# Refining a nanobody against a plasmid maintenance system killer protein

The starting design was a 124-residue nanobody (VHH) seated against a largely helical face of its target, a plasmid maintenance system killer protein. None of these binders was made or assayed; every structure and outcome is a computed prediction.

Target sequence: MIRSFADKETARLSATGTSRRFPPDIVRWALSRLKYLHLATCPEDLREPFSNRLEMLSGNRAGQWSIRINDQWRLCFRFEGGDAFDVEIVDYH

Starting design: EVQVVESGGGLVQPGGSLRLSCAASGFMGDVPMYVYAWYRQAPGNQHERVAIIGMDWMLIYRDSVKGRFTISRDNAKNTGYLQMNSLKSEDTAVYYCATMKQSQSGKWSWRFYWGQGTQVTVSS

The two are predicted to dock like this:
Amino acid sequence: MIRSFADKETARLSATGTSRRFPPDIVRWALSRLKYLHLATCPEDLREPFSNRLEMLSGNRAGQWSIRINDQWRLCFRFEGGDAFDVEIVDYH
Amino acid sequence: EVQVVESGGGLVQPGGSLRLSCAASGFMGDVPMYVYAWYRQAPGNQHERVAIIGMDWMLIYRDSVKGRFTISRDNAKNTGYLQMNSLKSEDTAVYYCATMKQSQSGKWSWRFYWGQGTQVTVSS
Repeated sequence: MIRSFADKETARLSATGTSRRFPPDIVRWALSRLKYLHLATCPEDLREPFSNRLEMLSGNRAGQWSIRINDQWRLCFRFEGGDAFDVEIVDYH
Repeated sequence: EVQVVESGGGLVQPGGSLRLSCAASGFMGDVPMYVYAWYRQAPGNQHERVAIIGMDWMLIYRDSVKGRFTISRDNAKNTGYLQMNSLKSEDTAVYYCATMKQSQSGKWSWRFYWGQGTQVTVSS
């Protein structure tokens, strides 16, 4: 279950289903990914659907996971104790 | 408010079958449930996701139950089902149903409704 967000815009999108800051064309896909993350009890739960492209991150985001929104955007998060933390929609150009 | 009640648990021998039901009630209006999800928890373990069925008929199974468990739903009854075949001792757990529905106002809304659980025990 999602317990916290790393930024206010991702939190607002999750709570209201709308965003002024994110491109309109990713909003419904981002909401779908937030749904999958909220339903997960471990990172492995996110391997399906395969379009999530579940990945463990490295470098500056070591200790985080990501799932794909589209070719440019990802949902990044930490996963601990069955819950997701610091959930963030990230621009991956 | 929406209430969720699980039923169909019990004691069964290895290789046996059980059918779990998840009845949703108490909602206002004719708003279909968005997702039925089954989770389980054995003593000393965290909850683990067993299966999901969405309104779009999206089906996701935990790898350890693929080919043995079948999730289904009856929208007319607002009920989800989990058919469990070829049960093993490692399937022993309390099974929980979770449901999620969209807001009646037409806005996207994440409302989970969780049941009390039903015990499944697989032992010889």

Numbering runs sequentially along each chain and follows no antibody scheme. The binder's Val35, Ile52 and Phe112 surrounded target Leu39, while its CDR3 residues Trp108 and Trp110 lay along the target helix from Leu31 to His38. From the framework, Arg49 and Lys66 formed salt bridges with target Asp45 and Glu48. Each candidate was made from the best design so far, called the reference, and compared with it.

## Candidate 1

Changing lysine 107 to arginine in CDR3 left predicted affinity about the same. Neither side chain held a steady contact with the target. Binder Arg49 lost its salt bridge to target Asp45 at no evident cost, and the starting design remained the reference.

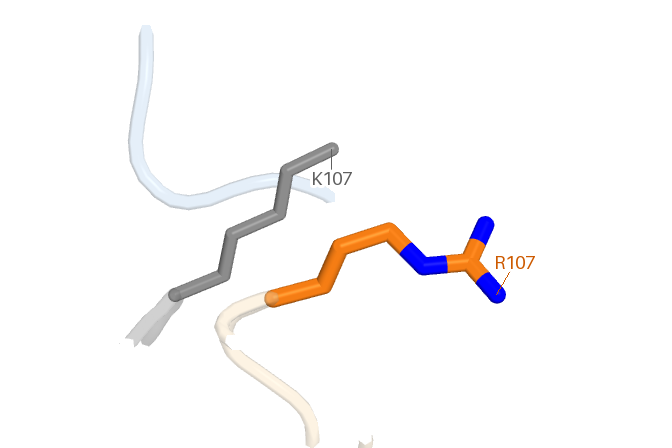
Lysine 107 to arginine, with the old side chain gray and the new one orange; target residues, blue in close-ups, are too distant to appear here. In every panel, a dashed line is a polar contact in that particular model; some don't hold up in repeat predictions, and the text doesn't count them.

## Candidate 2

Mutating glycine 54 to aspartate in CDR2 gave a far better predicted binder. Where glycine had no lasting contact, aspartate formed a salt bridge with target Lys35 and a hydrogen bond with target Tyr36. This pairing probably outweighed the loss of binder Tyr34's hydrogen bond to that lysine and binder Met58's contact with that tyrosine. The candidate became the reference.

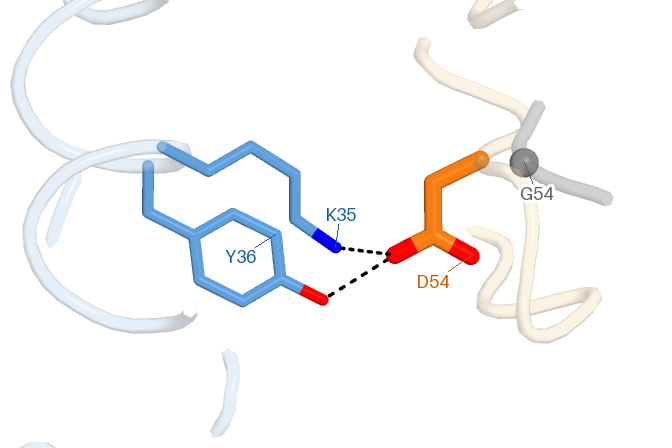
Glycine 54 to aspartate, with target Lys35 and Tyr36.

## Candidate 3

Serine 109 to threonine in CDR3 made little difference to predicted affinity and was not kept. Serine had no steady partner, and the slightly bulkier threonine only grazed target Ala15.

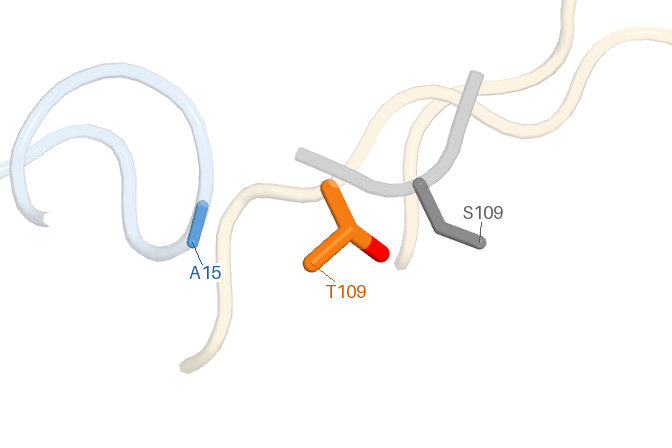
Serine 109 to threonine, beside target Ala15.

## Candidate 4

With isoleucine 60 changed to phenylalanine in CDR2, predicted affinity was lower. The ring preserved isoleucine's contacts with target Tyr36 and Glu48 and also reached Pro49, so the contacts alone did not explain the decline. Isoleucine stayed.

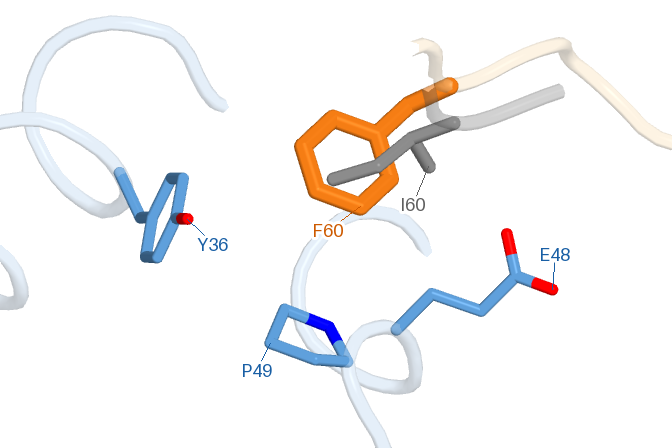
Isoleucine 60 to phenylalanine, with target Tyr36, Glu48 and Pro49.

## Candidate 5

Valine 35 to glutamine in CDR1, together with lysine 107 to valine, gave a comparable predicted binder. Position 35 traded nonpolar contact with target Leu39 for packing and a hydrogen bond with target Lys35. Binder Val107 met target Thr16, while binder Phe112 left target Met1. Gains and losses may have balanced, and neither mutation was kept.

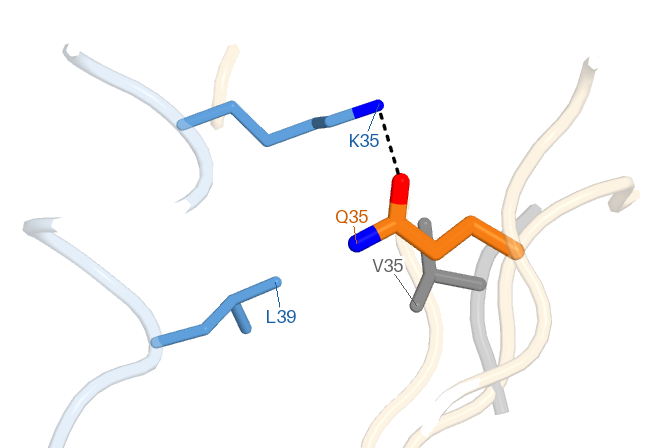
Valine 35 to glutamine, with target Lys35 and Leu39.

## Candidate 6

Phenylalanine 112 to serine in CDR3 produced a far poorer predicted binder and was dropped. The ring had covered target Met1, His38 and Leu39, whereas the small, polar serine scarcely reached His38. New contacts to that histidine from binder Met100 and Trp110 apparently could not replace the ring's hydrophobic packing.

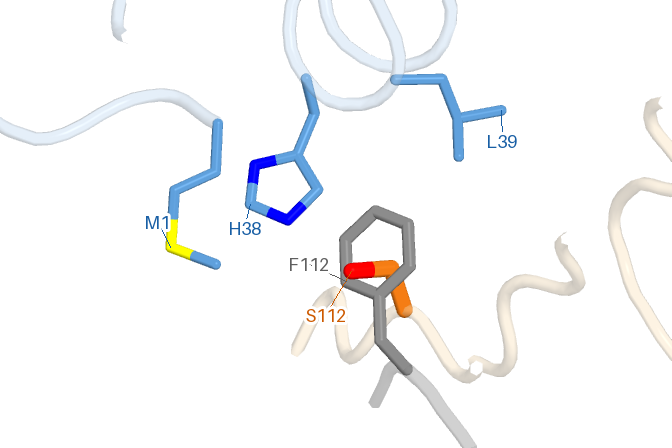
Phenylalanine 112 to serine, with target Met1, His38 and Leu39.

## Candidate 7

After tryptophan 108 was mutated to leucine in CDR3, predicted affinity was essentially unchanged. Tryptophan had spanned target Ser14, Thr16, Gly17 and Leu31. Leucine retained only Leu31, and binder Trp110 lost contact with target His38. Nonpolar contact with target Leu31 may have sufficed in this setting. The reference stood.

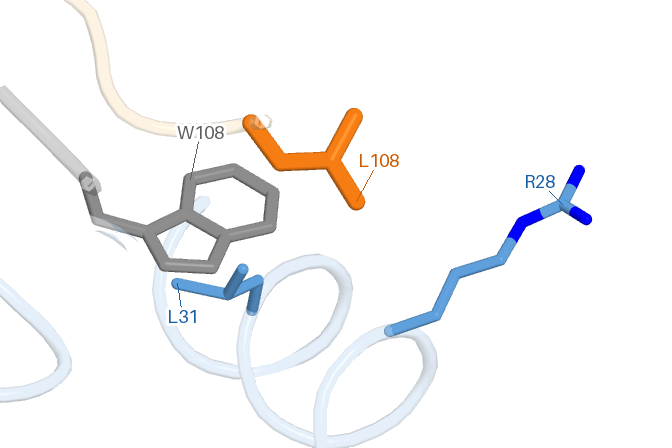
Tryptophan 108 to leucine, with the old binder overlaid on the new pose near target Arg28 and Leu31.

## Candidate 8

Tryptophan 108 to isoleucine also yielded a similar predicted binder. The indole's broad footprint again shrank to target Leu31, suggesting that either branched side chain could serve here. Tryptophan was retained.

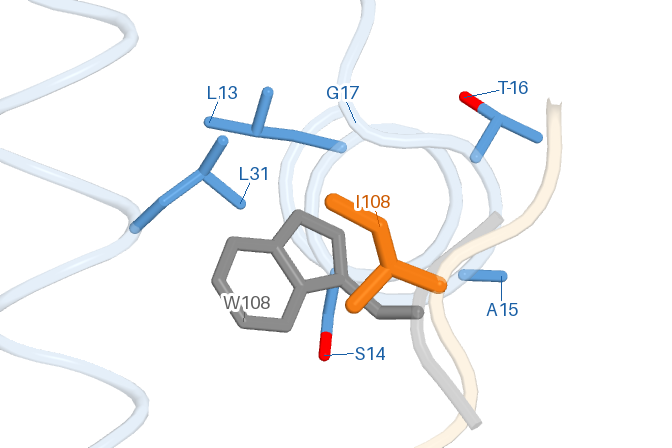
Tryptophan 108 to isoleucine, with target Leu13 through Gly17 and Leu31.

## Candidate 9

Changing phenylalanine 112 to valine lowered predicted affinity. Valine still met target Leu39 but seemed too short to cover Met1 and His38. The pose shifted: binder Asp56 gained a salt bridge to target Arg28, while binder Asp54 and Lys66 lost theirs. The mutation was discarded.

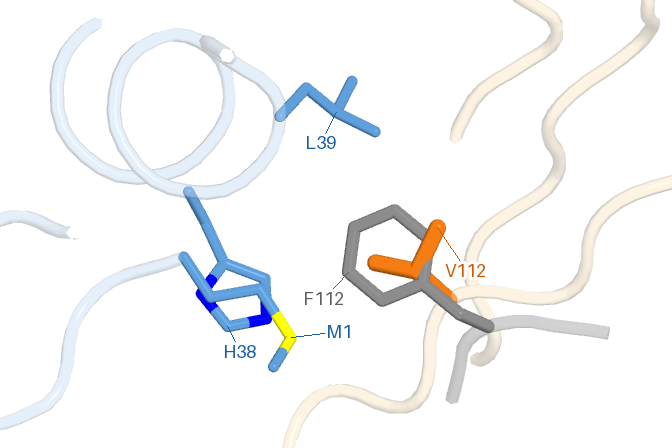
Phenylalanine 112 to valine, with target Met1, His38 and Leu39.

## Candidate 10

Tyrosine 61 to valine in CDR2 and lysine 107 to tyrosine together left predicted affinity about level. Either residue at 61 merely brushed target Glu48. Position 107 went from skimming target Ala15 to resting against Thr16, but binder Ile52 and Trp108 lost contact with target Leu39 and Gly17, respectively. Neither mutation was carried forward.

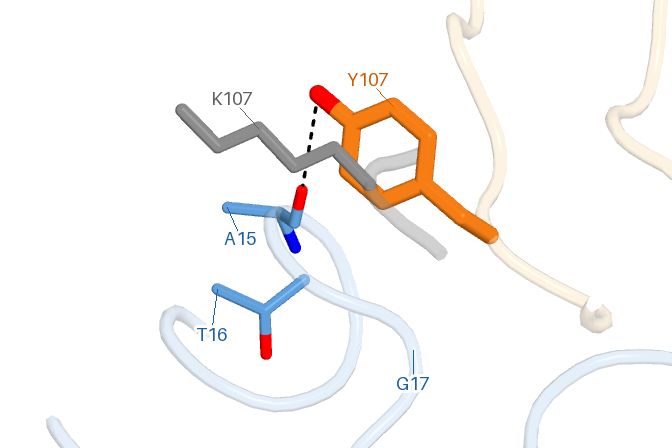
Lysine 107 to tyrosine, with target Ala15, Thr16 and Gly17.

## Candidate 11

With phenylalanine 112 mutated to asparagine, predicted affinity was much lower. The amide made only glancing contact with target Met1, His38 and Leu39, and extra packing elsewhere did not compensate. As with serine, a small polar group seemed ill suited to this largely nonpolar patch, and phenylalanine stayed.

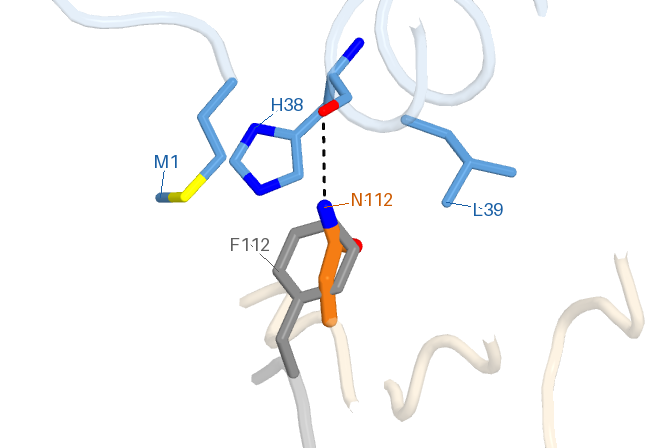
Phenylalanine 112 to asparagine, with target Met1, His38 and Leu39.

## Candidate 12

Isoleucine 52 to valine in CDR2 gave neither a better nor a poorer predicted binder and was set aside. The shorter side chain nearly lost touch with target Leu39, a loss perhaps offset by binder Val35 settling against target Lys35.

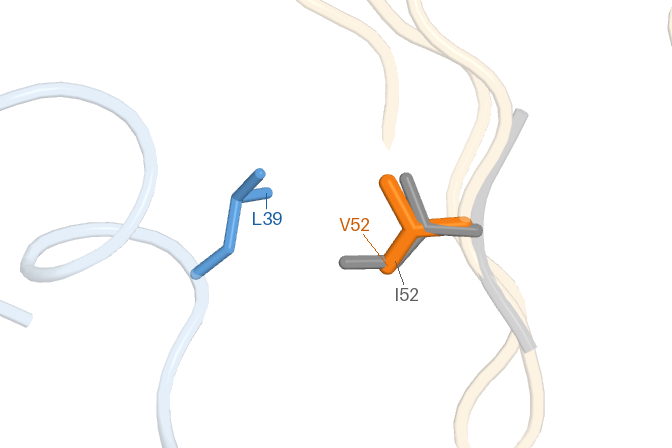
Isoleucine 52 to valine, beside target Leu39.

## Candidate 13

Combining valine 35 to phenylalanine with serine 109 to threonine gave a better predicted binder. The ring kept valine's contact with target Leu39 and extended to target Lys35, whose long hydrocarbon stem can support an aromatic group. Position 109 still had no steady partner, while binder Trp110 gained hydrogen bonds to target Ser14.

Threonine alone had been neutral in candidate 3, making phenylalanine the likelier cause, although a joint effect remained possible. Both mutations entered the new reference.

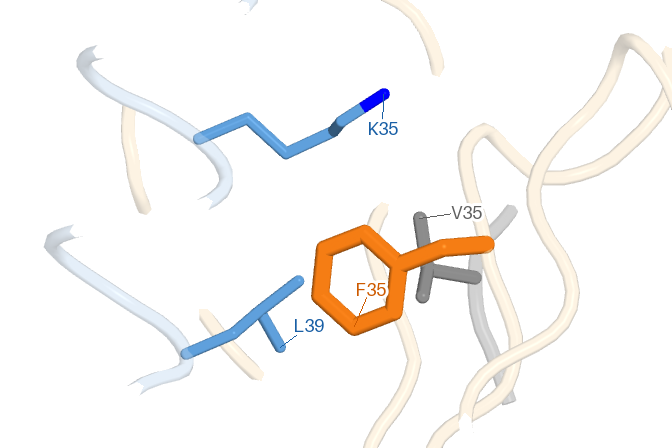
Valine 35 to phenylalanine, with target Lys35 and Leu39.

## Candidate 14

Tryptophan 110 to phenylalanine in CDR3 made a poorer predicted binder and was not kept. The new ring still lay against target Leu34, Lys35 and His38, but lost Leu31 and the hydrogen bonds to Ser14. Its smaller size and lack of an indole NH probably accounted for the decline.

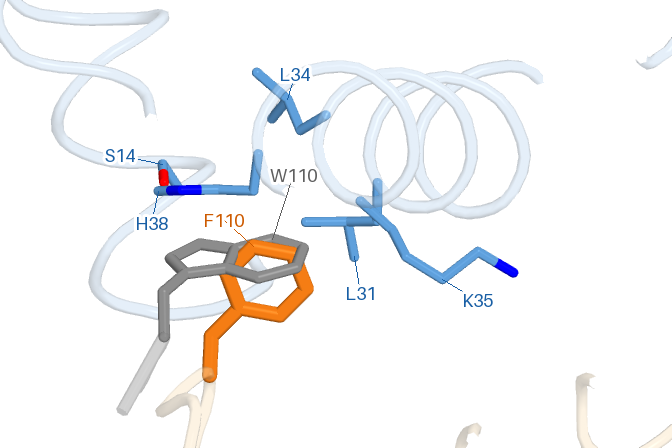
Tryptophan 110 to phenylalanine, with target Ser14, Leu31, Leu34, Lys35 and His38.

## Candidate 15

Isoleucine 60 to glycine, paired with lysine 107 to arginine, resulted in lower predicted affinity. Glycine gave up the packing against target Tyr36 and Glu48, although binder Met58 moved in, and binder Asp54 lost its salt bridge. Arginine made no steady contact and had been neutral in candidate 1, pointing to glycine as the likely cause. Both were dropped.

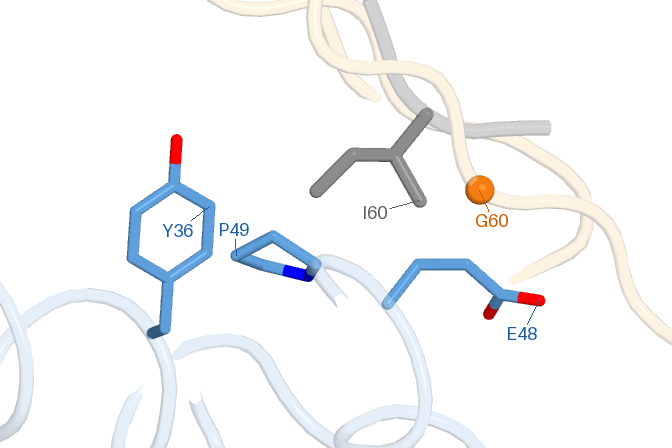
Isoleucine 60 to glycine, with target Tyr36, Glu48 and Pro49.

## Candidate 16

Mutating phenylalanine 35 to threonine and, in CDR2, aspartate 56 to isoleucine gave a far poorer predicted binder. Threonine hardly reached target Lys35 and Leu39, and binder Tyr34 also parted from that lysine. Position 56 had no steady contact before or after. Losing the ring was a plausible cause, but the mutations were not separated. The reference held.

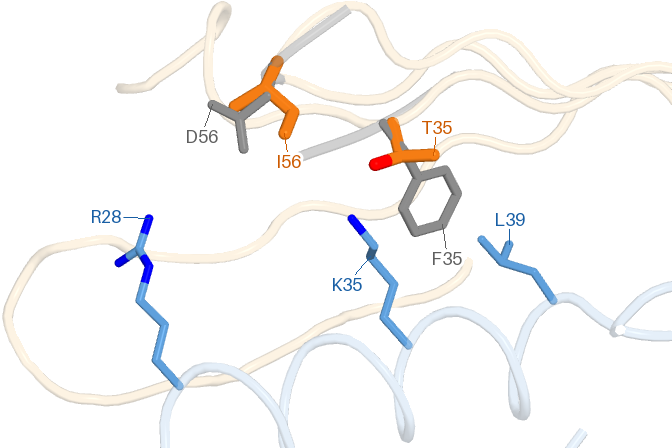
Phenylalanine 35 to threonine and aspartate 56 to isoleucine, with target Arg28, Lys35 and Leu39.

## Candidate 17

With tyrosine 61 changed to aspartate and tryptophan 108 to glutamine, predicted affinity was far lower. Position 61, previously just touching target Glu48, now placed a negative charge near target Asp45. Glutamine exchanged the indole's packing against target Thr16, Gly17 and Leu31 for a backbone hydrogen bond with Thr16. Repulsion, lost packing or both could have been responsible, and neither mutation was kept.

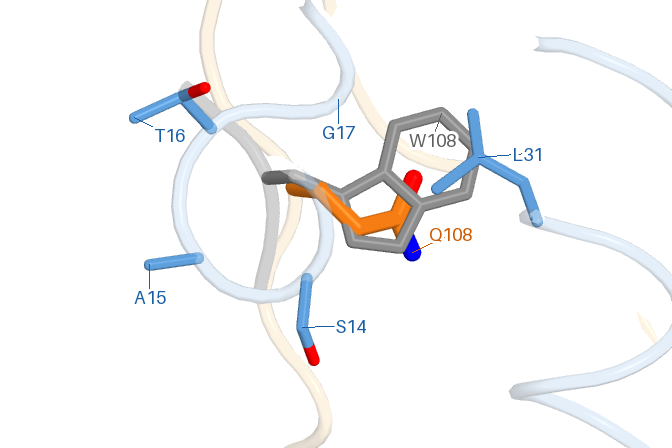
Tryptophan 108 to glutamine, with target Ser14 through Gly17 and Leu31.

## Candidate 18

Serine 105 to tyrosine and tryptophan 110 to glutamine, both in CDR3, made a much poorer predicted binder. Where serine had been marginal, tyrosine leaned on target Thr16 and formed a backbone hydrogen bond with Gly17. Glutamine, however, kept none of tryptophan's contacts with the target helix or Ser14. That loss probably dominated, consistent with candidate 14, though it was not isolated. The pair was discarded.

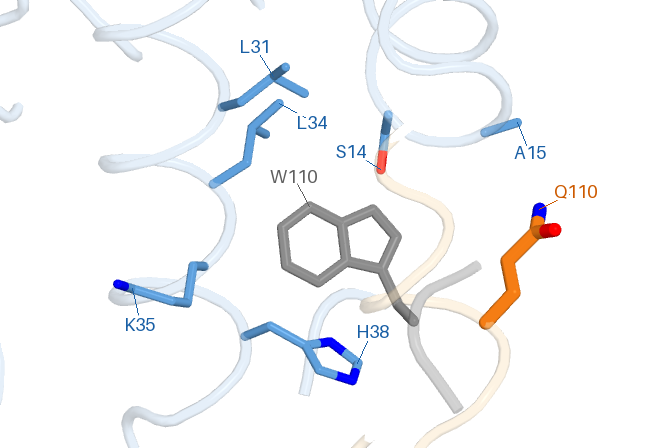
Tryptophan 110 to glutamine, with target Ser14, Ala15, Leu31, Leu34, Lys35 and His38.

## Candidate 19

Tryptophan 108 to leucine, now in the reference carrying Phe35 and Thr109, sharply lowered predicted affinity and was rejected. Leucine retained target Leu31 but lost Thr16 and Gly17. Binder Trp110 also lost a hydrogen bond to target Ser14, and binder Phe112 left target Met1. The contacts did not fully explain the contrast with candidate 7: a mutation tolerated in one design proved costly in a close relative.

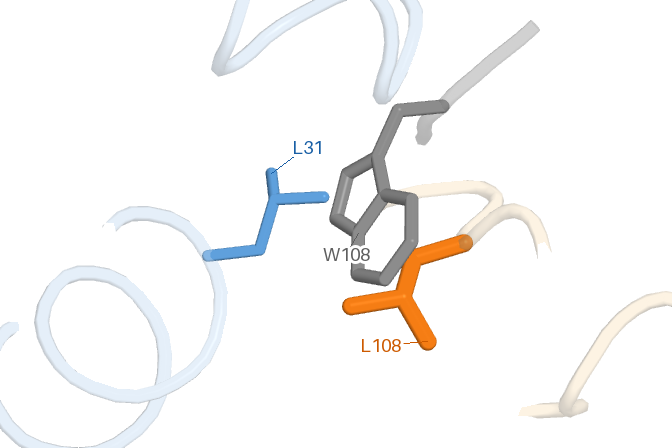
Tryptophan 108 to leucine, with the old binder overlaid on the new pose near target Leu31.

## The final design and what the target favors

Candidate 13 was the best overall, a far better predicted binder than the start, with a confidently modelled interface. It carried glycine 54 to aspartate, valine 35 to phenylalanine and serine 109 to threonine.

Final design: EVQVVESGGGLVQPGGSLRLSCAASGFMGDVPMYFYAWYRQAPGNQHERVAIIDMDWMLIYRDSVKGRFTISRDNAKNTGYLQMNSLKSEDTAVYYCATMKQSQSGKWTWRFYWGQGTQVTVSS

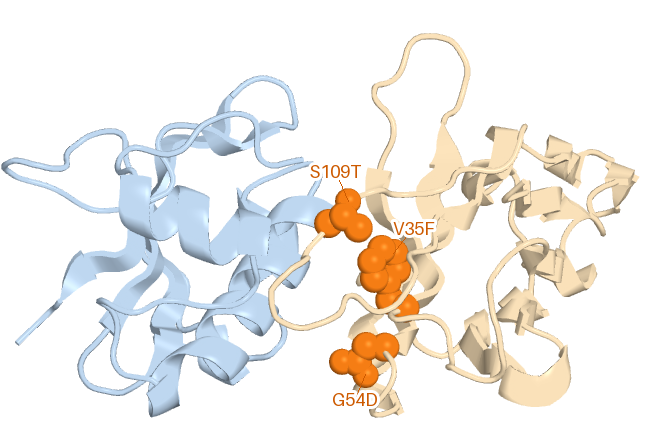
The final complex, with the target pale blue, the binder pale orange and side chains that differ from the start as orange spheres.

The predictions favor aromatic side chains along the target helix: Phe112 over target Met1, His38 and Leu39; Trp110 spanning target Leu31 to His38 and hydrogen bonding to Ser14; Trp108 between target Thr16 and Leu31; and probably Phe35 against target Lys35 and Leu39. They also favor aspartate at binder position 54, opposite target Lys35, and the medium-sized, nonpolar isoleucine at 60. Framework Tyr39, Arg49 and Lys66 supplied polar contacts but were never varied.

Changes at binder positions 52 and 107 offered no evident gain. The predictions argue against small or polar residues at 112, against shrinking either interface tryptophan in the final design and, less certainly, against a negative charge near target Asp45.